A minibinder against a bacterial PIN domain nuclease

Let us begin with the surface that the binder covered on our target, a bacterial PIN domain nuclease. It was a patchwork of helices and loops, where tryptophan, leucine, valine, isoleucine and proline offered nonpolar footholds among charged side chains and exposed backbone. All structures and outcomes here came from computation, with nothing measured.

The target sequence: MRLLLDTQVALWWLTASPRLSKSSRELMVRSPCAVSVASVWEVDLKHRLGKLPIAPGRFRDEMRSAGATVLSVIDEHVLTRVKAAESHRDPFDRLLLSVAEAENFVLLTADTALIALGRQEPRLPIRNA

The 88-residue starting binder: DSKEKEEEVVKMIDKLEKKDDGGEFAELYKRIKKLYKKALKEKDEVKKLGLNLEMRYILREFMEKNGLDLKDASLFFAELKKRIEKEL

Folding the sequences together gives this model.
């Protein structure tokens, strides 16, 4: 199993947050983990707005040093359409799900709307953190 | 495998604590404990996240200086938090 971490899960991992479940932490130890440059961009936007205290370059470097692959965003990621997710309001979440589809990852997320979507559409590569 | 890795990290920390030449581990623990106590009291989620990221940075500096594998940082950090919680 290859895991794509959403931005929130990545931050929980870096900070050893108790919000990241023990089962998810164990899964992440035994599984290849990746983070998309889309998450680095989300960190940049939120950092500029004062909503995250970590700079995007530091976030990338911390993820890389923790053993995660940092994936560039390519045209296939943008062009891959996940029809069931088109009504989801967060464009970063939509892009991350498209990355997971295109690259054959399982998206590890704490977003309740994405988790509900995965339960309605079990074929979607979504896992609850 | 994950349990084995966790045990490896615990053993590594125990070794660092016992063989604490110059008090570097004791200073690390003291600095993280102070920040963790502050983070537990902090109600502002952005400031709380900032305190946890500062702790991560301090741990990373220690690990780099001591030639430790940064892939273990999350497990190391989790174990330090666990030990601090037991003291509180």
């Amino acid at each position: 199993m290859r895991l794509l971490l959403d931005t929130q899960v990545a931050l929980w991992w870096l900070t050893a947050s108790p919000r990241l479940s023990k089962s998810s932490r164990e899964l992440m130890v035994r599984s290849p983990c990746a983070v998309s440059v889309a998450s680095v961009w989300e960190v940049d936007l939120k950092h500029r707005l004062g909503k995250l205290p970590i700079a995007p370059g530091r976030f990338r470097d911390e993820m890389r040093s923790a053993g995660a692959t940092v994936l560039s965003v390519i045209d296939e990621h943008v062009l891959t359409r996940v029809k069931a997710a088109e009504s989801h309001r967060d464009p970063f979440d939509r892009l991350l799900l498209s990355v997971a589809e295109a690259e054959n990852f399982v998206l590890l997320t704490a977003d309740t709307a994405l988790i509900a979507l995965g339960r309605q559409e079990p074929r979607l590569p979504i896992r609850n953190a | 495998d994950s349990k084995e890795k966790e045990e490896e990290v615990v053993k590594m920390i125990d070794k660092l604590e016992k063989k604490d030449d110059g008090g570097e581990f004791a200073e690390l623990y003291k600095r993280i404990k102070k920040l963790y106590k502050k983070a537990l009291k902090e109600k502002d989620e952005v400031k709380k996240l900032g305190l946890n990221l500062e702790m991560r940075y301090i741990l990373r500096e220690f690990m780099e200086k001591n030639g430790l594998d940064l892939k273990d940082a999350s497990l190391f950090f989790a174990e330090l938090k666990k030990r601090i919680e037991k003291e509180l």

Three binder helices met this surface. Helix 1 lay against target Glu26 and Val29. Helix 3 crossed target Leu14 and Thr15, the loop around Pro53, and the helix bearing Arg58 and Glu62. Helix 4 reached target Trp13, Thr15, Ala16, Val29, Ser65 and Gly67.

Each variant was built on, and compared with, the best design so far, which I will call the baseline. Mutations were always in the binder.

1. We start in helix 4 with p.Leu70Phe, at a leucine that rested against target Ser65. The predicted effect was positive, and the variant became the baseline. Phenylalanine touched the same serine, so perhaps its broad ring covered that piece of helix better.

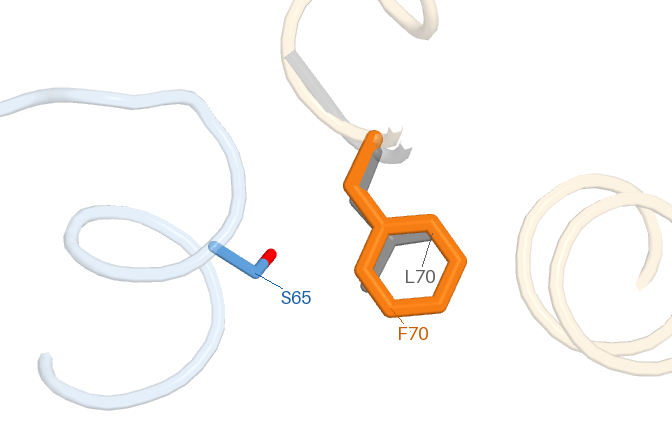
Binder p.Leu70Phe beside target Ser65, with the old side chain gray, the new one orange and the target blue. Here and below, any dashes link polar atoms that lie close in one sampled model; the text goes by what most predictions agree on, which may be fewer bonds.

2. In p.Ser74Pro, a helix 4 serine was replaced that had packed against target Trp13 and hydrogen-bonded to it, backbone included. This was expected to hurt, and serine stayed. Proline touched target Trp13 and Ala66 without those bonds, and binder Arg56 lost its bond to the backbone of target Leu14. The missing hydroxyl probably mattered, and proline may also have strained the helix.

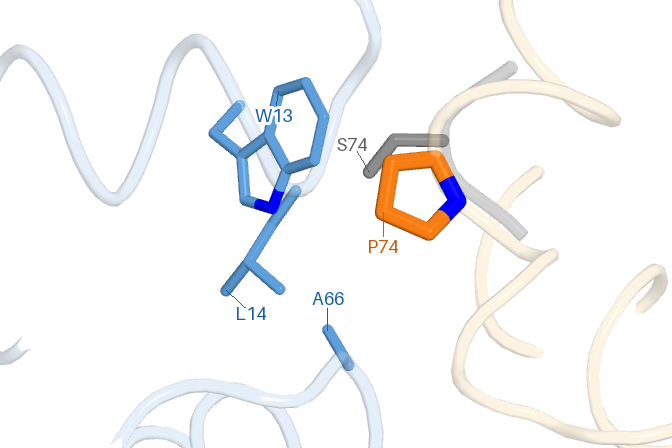
The p.Ser74Pro site with target Trp13, Leu14 and Ala66.

3. Next door, p.Leu75Val shortened a leucine that leaned on target Val29. It was predicted to be very harmful and was dropped. The binder could no longer be placed with confidence. Valine may have been too short to reach its nonpolar partner.

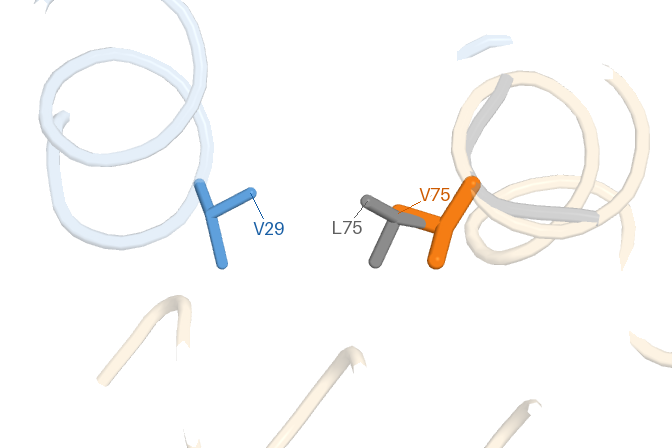
The p.Leu75Val variant laid onto the baseline's pose, near target Val29.

4. This variant combined p.Glu45Ser, p.Leu49Ala and p.Arg60Gln in helix 3 with p.Ala78Gly in helix 4. Binder Glu45 and Arg60 had formed salt bridges with target Arg19 and Glu62, respectively, while Leu49 lay on target Pro53 and Ala78 grazed target Ala16. The predicted effect was strongly negative, and the baseline stood. No reliable pose emerged. Giving up charge pairing and nonpolar bulk together was a plausible cause, but no single mutation could be blamed.

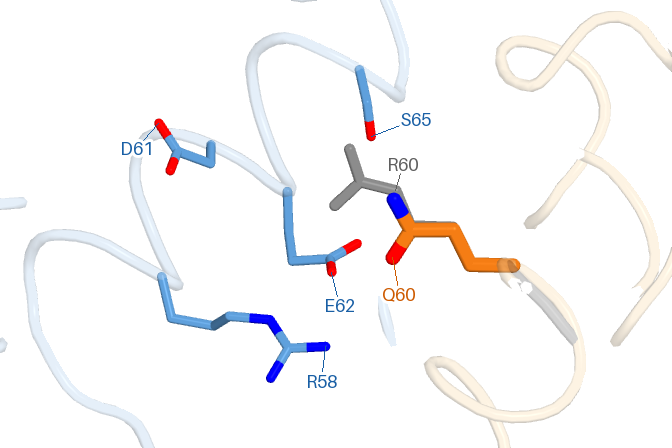
The p.Arg60Gln site, overlaid on the baseline's pose, with target Arg58, Asp61, Glu62 and Ser65.

5. Now consider p.Lys5Trp, p.Tyr57Gln, p.Ser74Tyr and p.Phe77Glu, spread over all three contact helices. Binder Lys5 had touched target Val29, Tyr57 target Arg58 and Glu62, and Phe77 target Thr15 and Ala16; Ser74 had bonded to target Trp13. The set was expected to hurt badly and was discarded. Trp5 still met Val29, but Gln57 only brushed its partners and Glu77 kept just Ala16. Tyr74 packed more widely, trading its Trp13 bonds for one to target Arg25. Although binder Leu53 gained a backbone hydrogen bond to Arg58, binder Arg56 lost its salt bridge to Glu62, Arg60 its packing there, and Lys81 its bond to the Ala16 backbone. The losses apparently outweighed the gains.

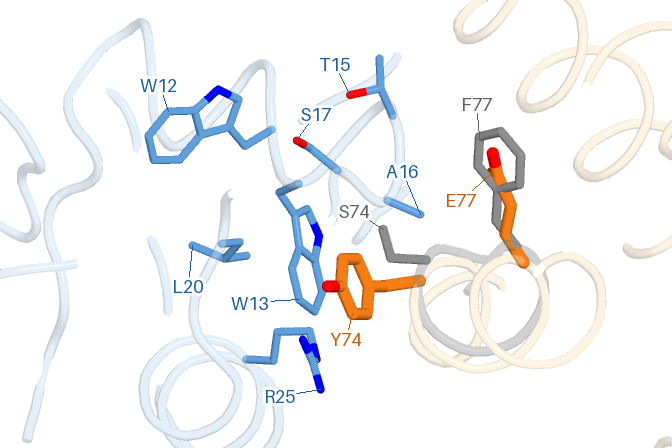
Mutations p.Ser74Tyr and p.Phe77Glu among target residues including Trp13, Thr15, Ala16 and Arg25.

6. In helix 1, p.Ser2Ala removed the hydroxyl from a serine lying against target Glu26 and Val29. This was predicted to be helpful and was carried forward. The partners were unchanged, so I can only suggest that alanine favored the helix or better suited the valine.

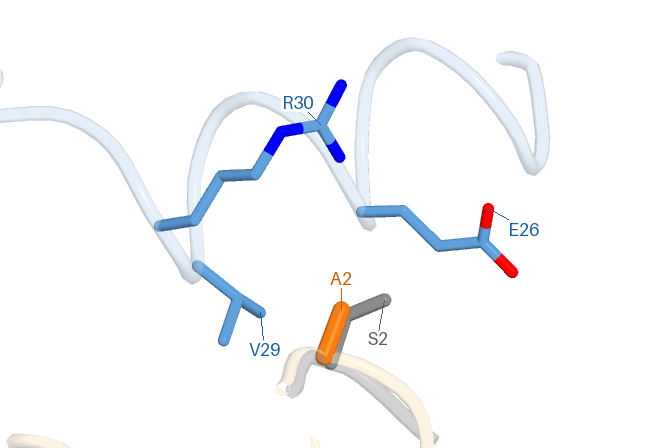
The p.Ser2Ala site with target Glu26, Val29 and Arg30.

7. With p.Arg56Phe we return to helix 3, where arginine had packed against target Leu14, bonded to its backbone and paired with target Glu62. The predicted effect was negative, so the baseline held. The ring touched both residues but could make neither polar interaction, which was the likely cost. Binder Tyr57 also left Glu62, while binder Ser74 gained a hydrogen bond to target Arg25.

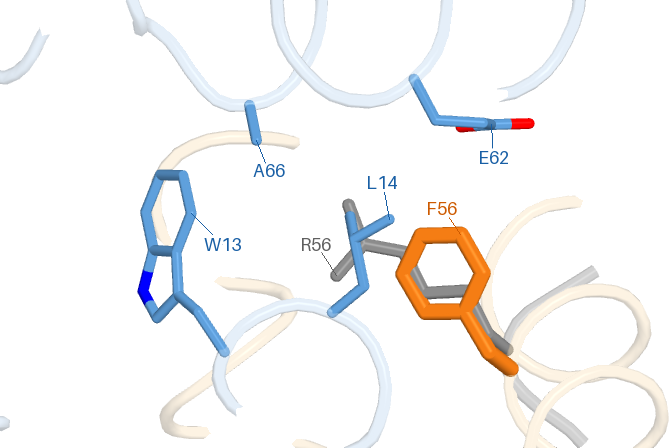
The p.Arg56Phe site with target Trp13, Leu14, Glu62 and Ala66.

8. The mutation p.Phe70Pro removed the aromatic ring that sat on target Ser65. It was predicted to be harmful, and the variant was set aside. Proline only skimmed target Ser65 and Ala66, and binder Leu53 and Tyr57 lost contact with target Pro53 and Glu62, respectively, suggesting a looser fit.

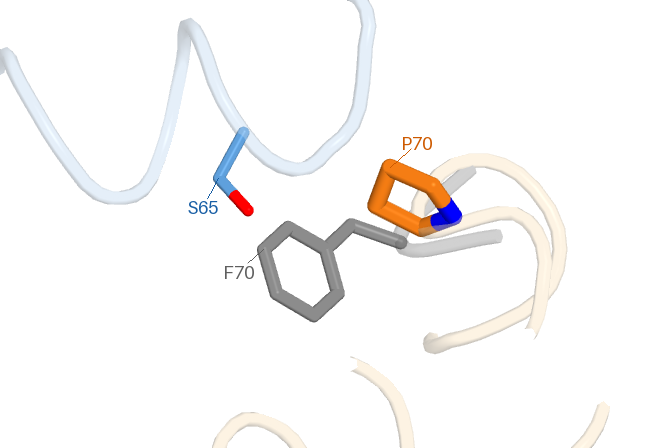
A view of p.Phe70Pro against target Ser65.

9. Here p.Glu6Lys in helix 1 joined p.Leu49Gly, p.Arg56Phe and p.Tyr57Leu in helix 3. Binder Glu6 had sat near the like charge of target Glu26. Leu49 had contacted target Pro53, Arg56 target Leu14 and Glu62, and Tyr57 target Arg58 and Glu62. Together they were expected to hurt greatly, and the baseline remained. There was no dependable pose to inspect, though helix 3 may have lost too much packing and rigidity.

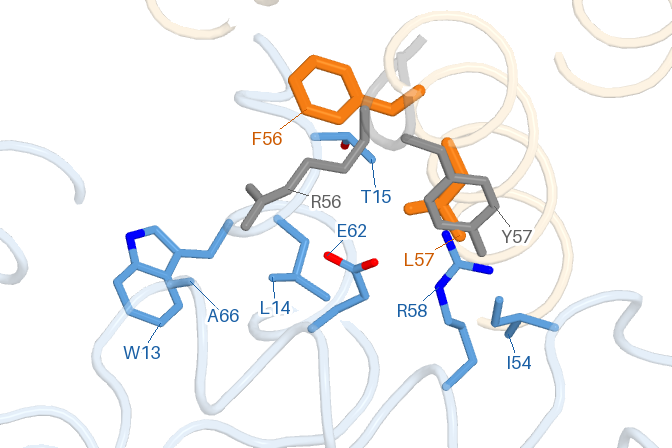
Mutations p.Arg56Phe and p.Tyr57Leu with target residues including Leu14, Arg58 and Glu62.

10. Back in helix 4, p.Leu75Ile reshaped the leucine that by now touched target Arg25 and Val29. It was predicted to be harmless but no improvement, so leucine stayed. Isoleucine kept Val29 and let go of Arg25. Set beside valine, this suggested that a leucine-sized side chain mattered more than its branching.

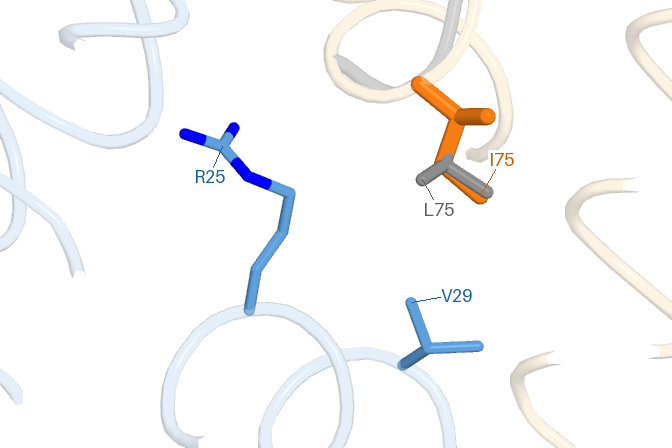
The p.Leu75Ile site with target Arg25 and Val29.

11. Then came p.Glu6Asn, p.Gly50Tyr, p.Leu53Ser and p.Ala78Leu. Binder Glu6 had neighbored target Glu26, Gly50 and Ala78 had grazed target Pro53 and Ala16, respectively, and Leu53 had nestled against target Thr15, Pro53 and Ile54. The predicted effect was severely negative, and none was kept. The binder's placement became uncertain. Losing a central leucine could have been responsible, as could crowding where small residues had been.

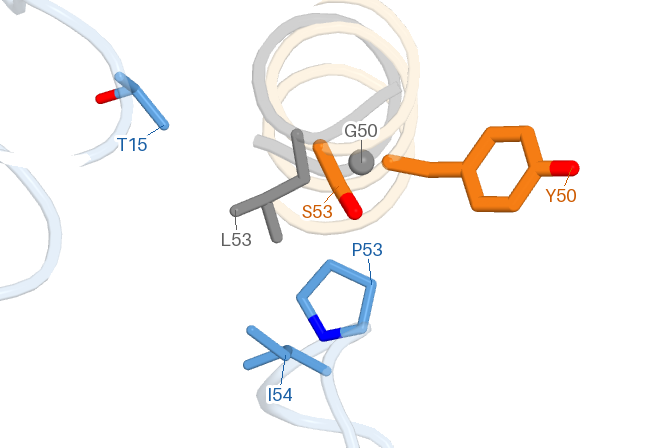
Mutations p.Leu53Ser and p.Gly50Tyr, overlaid on the baseline's pose, with target Thr15, Pro53 and Ile54.

12. With p.Phe70Asp, an acid replaced the ring resting on target Ser65. This was predicted to be highly harmful and was rejected. Aspartate kept the contact and even added a hydrogen bond, but binder Leu53 lost target Pro53, and binder Arg60 came near the like charge of target Arg58. One bond may not have repaid the cost of drawing a charge away from water.

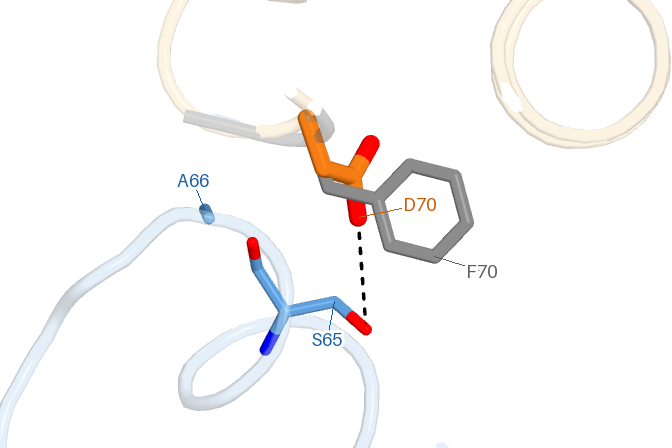
The p.Phe70Asp site with target Ser65 and Ala66.

13. One position along, p.Lys71Glu reversed the charge of a lysine touching target Gly67, in a loop. It was expected to hurt a great deal, so lysine remained. With no trustworthy pose, repulsion from target acids such as Glu62 was only a guess.

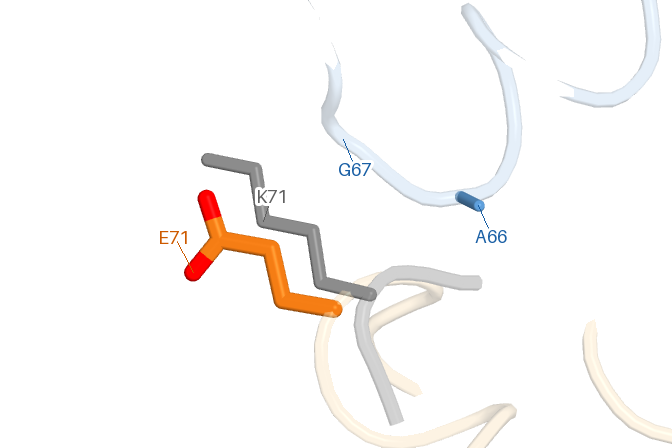
A view of p.Lys71Glu with target Ala66 and Gly67.

14. In helix 3, p.Asn52Trp enlarged a residue that lay on target Thr15. The predicted effect was negative, and asparagine stayed. Tryptophan found no new partner. Binder Leu53 lost target Pro53, while binder Arg60 lost a hydrogen bond to target Ser65 and approached target Arg58. The bulk may have nudged the helix out of position.

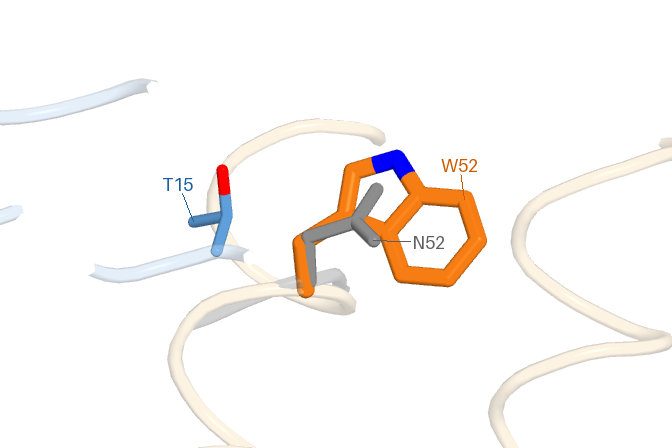
The p.Asn52Trp site beside target Thr15.

15. This variant joined p.Glu6Ile and p.Lys15Arg in helix 1 to p.Arg56Phe and p.Phe70Pro. Binder Glu6 had been close to target Glu26, and Lys15 had no consistent partner. Arg56 had bonded to target Leu14 and Glu62, and Phe70 had covered target Ser65. The combination was expected to help, and all four mutations entered the baseline. Ile6 brushed Glu26, Arg15 still lacked a regular partner, Phe56 lay against Leu14 and Glu62, and Pro70 settled on Ser65. Binder Lys71 gained target Ala66, while binder Tyr57 lost Glu62 and Arg60 its bond to Ser65. Remember that the mutations at 56 and 70 had each been predicted to be harmful alone. Relief of repulsion at position 6 may have outweighed them, or they may have fitted differently together; no variant isolated the cause.

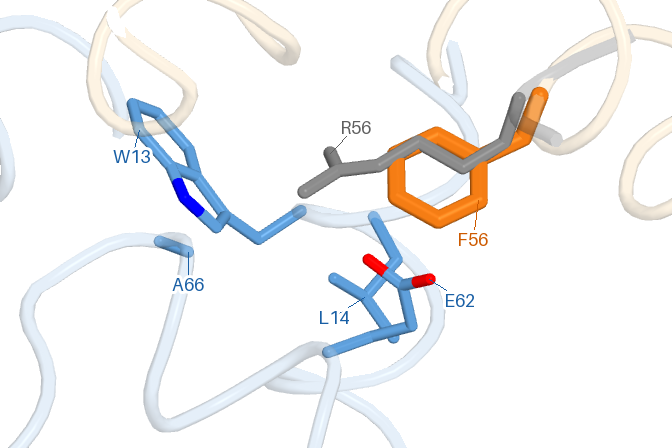
A view of p.Arg56Phe with target Trp13, Leu14, Glu62 and Ala66.

16. The mutation p.Leu53Phe put a ring where leucine had met target Thr15, Pro53 and Ile54. The predicted effect was neutral, and leucine was retained. Phenylalanine kept those partners and added target Leu11 and Leu14, so the site seemed to have spare room without rewarding its use.

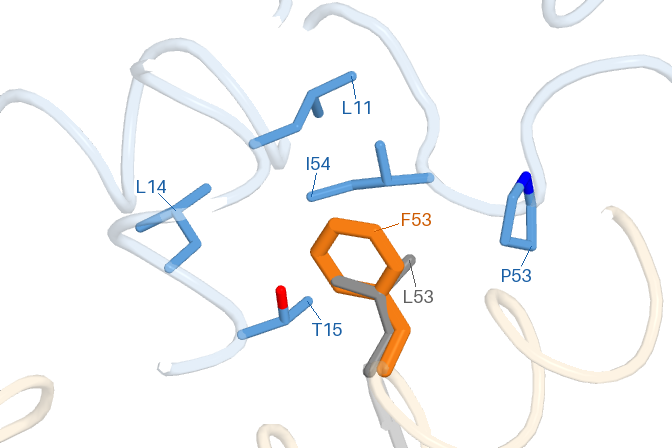
The p.Leu53Phe site with target Leu11, Leu14, Thr15, Pro53 and Ile54.

17. In p.Lys71Ser, the lysine lying along target Ala66 and Gly67 became small and uncharged. This was predicted to be harmless, leaving the baseline as it was. A backbone-to-backbone hydrogen bond with target Ser65 replaced the packing and perhaps compensated for it.

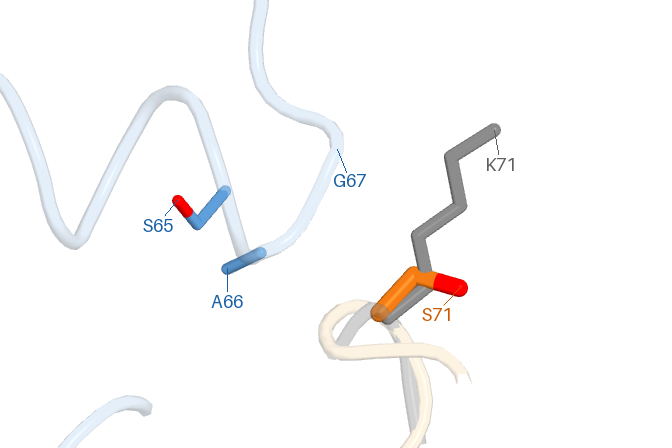
The p.Lys71Ser site with target Ser65, Ala66 and Gly67.

18. With p.Asn52Asp, the amide against target Thr15 became an acid. It was expected neither to help nor to hurt, and was not adopted. Aspartate kept the contact, suggesting that size mattered more than charge here.

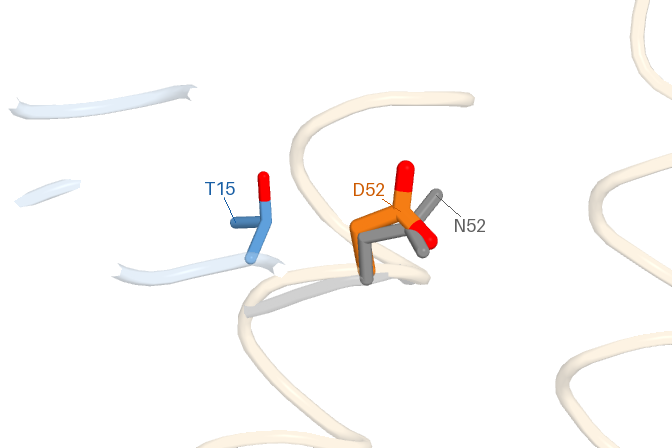
A view of p.Asn52Asp beside target Thr15.

19. The mutation p.Lys71Arg exchanged one positive side chain for another where lysine had met target Ala66 and Gly67. The predicted effect was negligible, and lysine stayed. Arginine made the same contacts. Since serine also served, positive charge seemed optional, although glutamate had been poorly tolerated on an earlier baseline.

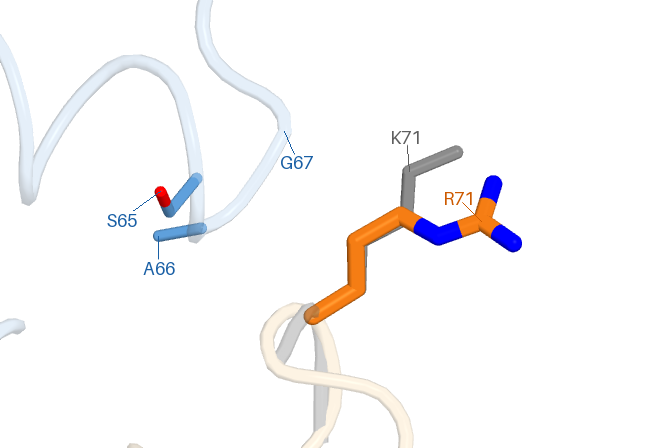
The p.Lys71Arg site with target Ser65, Ala66 and Gly67.

The best design overall was therefore variant 15, which differed from the start by p.Ser2Ala, p.Glu6Ile, p.Lys15Arg, p.Arg56Phe and p.Leu70Pro. It was predicted to be far better than the starting binder, and its interface was modelled with confidence.

Its sequence: DAKEKIEEVVKMIDRLEKKDDGGEFAELYKRIKKLYKKALKEKDEVKKLGLNLEMFYILREFMEKNGLDPKDASLFFAELKKRIEKEL

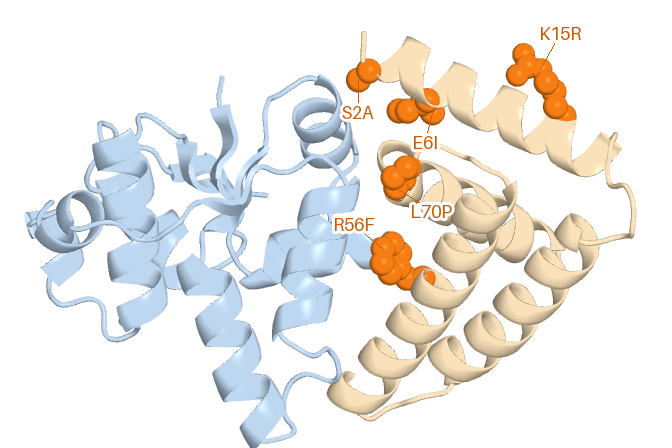
The whole final complex, with the target pale blue, the binder pale orange and side chains that differ from the start as orange spheres.

So what did this target want? In binder helix 3, the predictions favored leucine or phenylalanine at 53, against target Thr15, Pro53 and Ile54, and a compact residue at 52. The best design also kept Leu49 on target Pro53, Tyr57 on target Arg58 and Arg60 paired with target Glu62, though none was tested alone.

In helix 4, they favored serine at 74, hydrogen-bonded to target Trp13, leucine or isoleucine at 75 against target Val29, and lysine, arginine or serine at 71. Binder Phe77 and Lys81 supplied packing and backbone hydrogen bonds at target Thr15 and Ala16. In helix 1, they favored alanine at 2 and possibly an uncharged residue at 6, opposite target Glu26. Taken singly, binder positions 56 and 70 preferred arginine and phenylalanine; Phe56 and Pro70 were favored only within a combination.

The predictions argued against acids at binder positions 70 and 71, proline at 74, valine at 75 and tryptophan at 52, and against stripping several helix 3 contacts at once.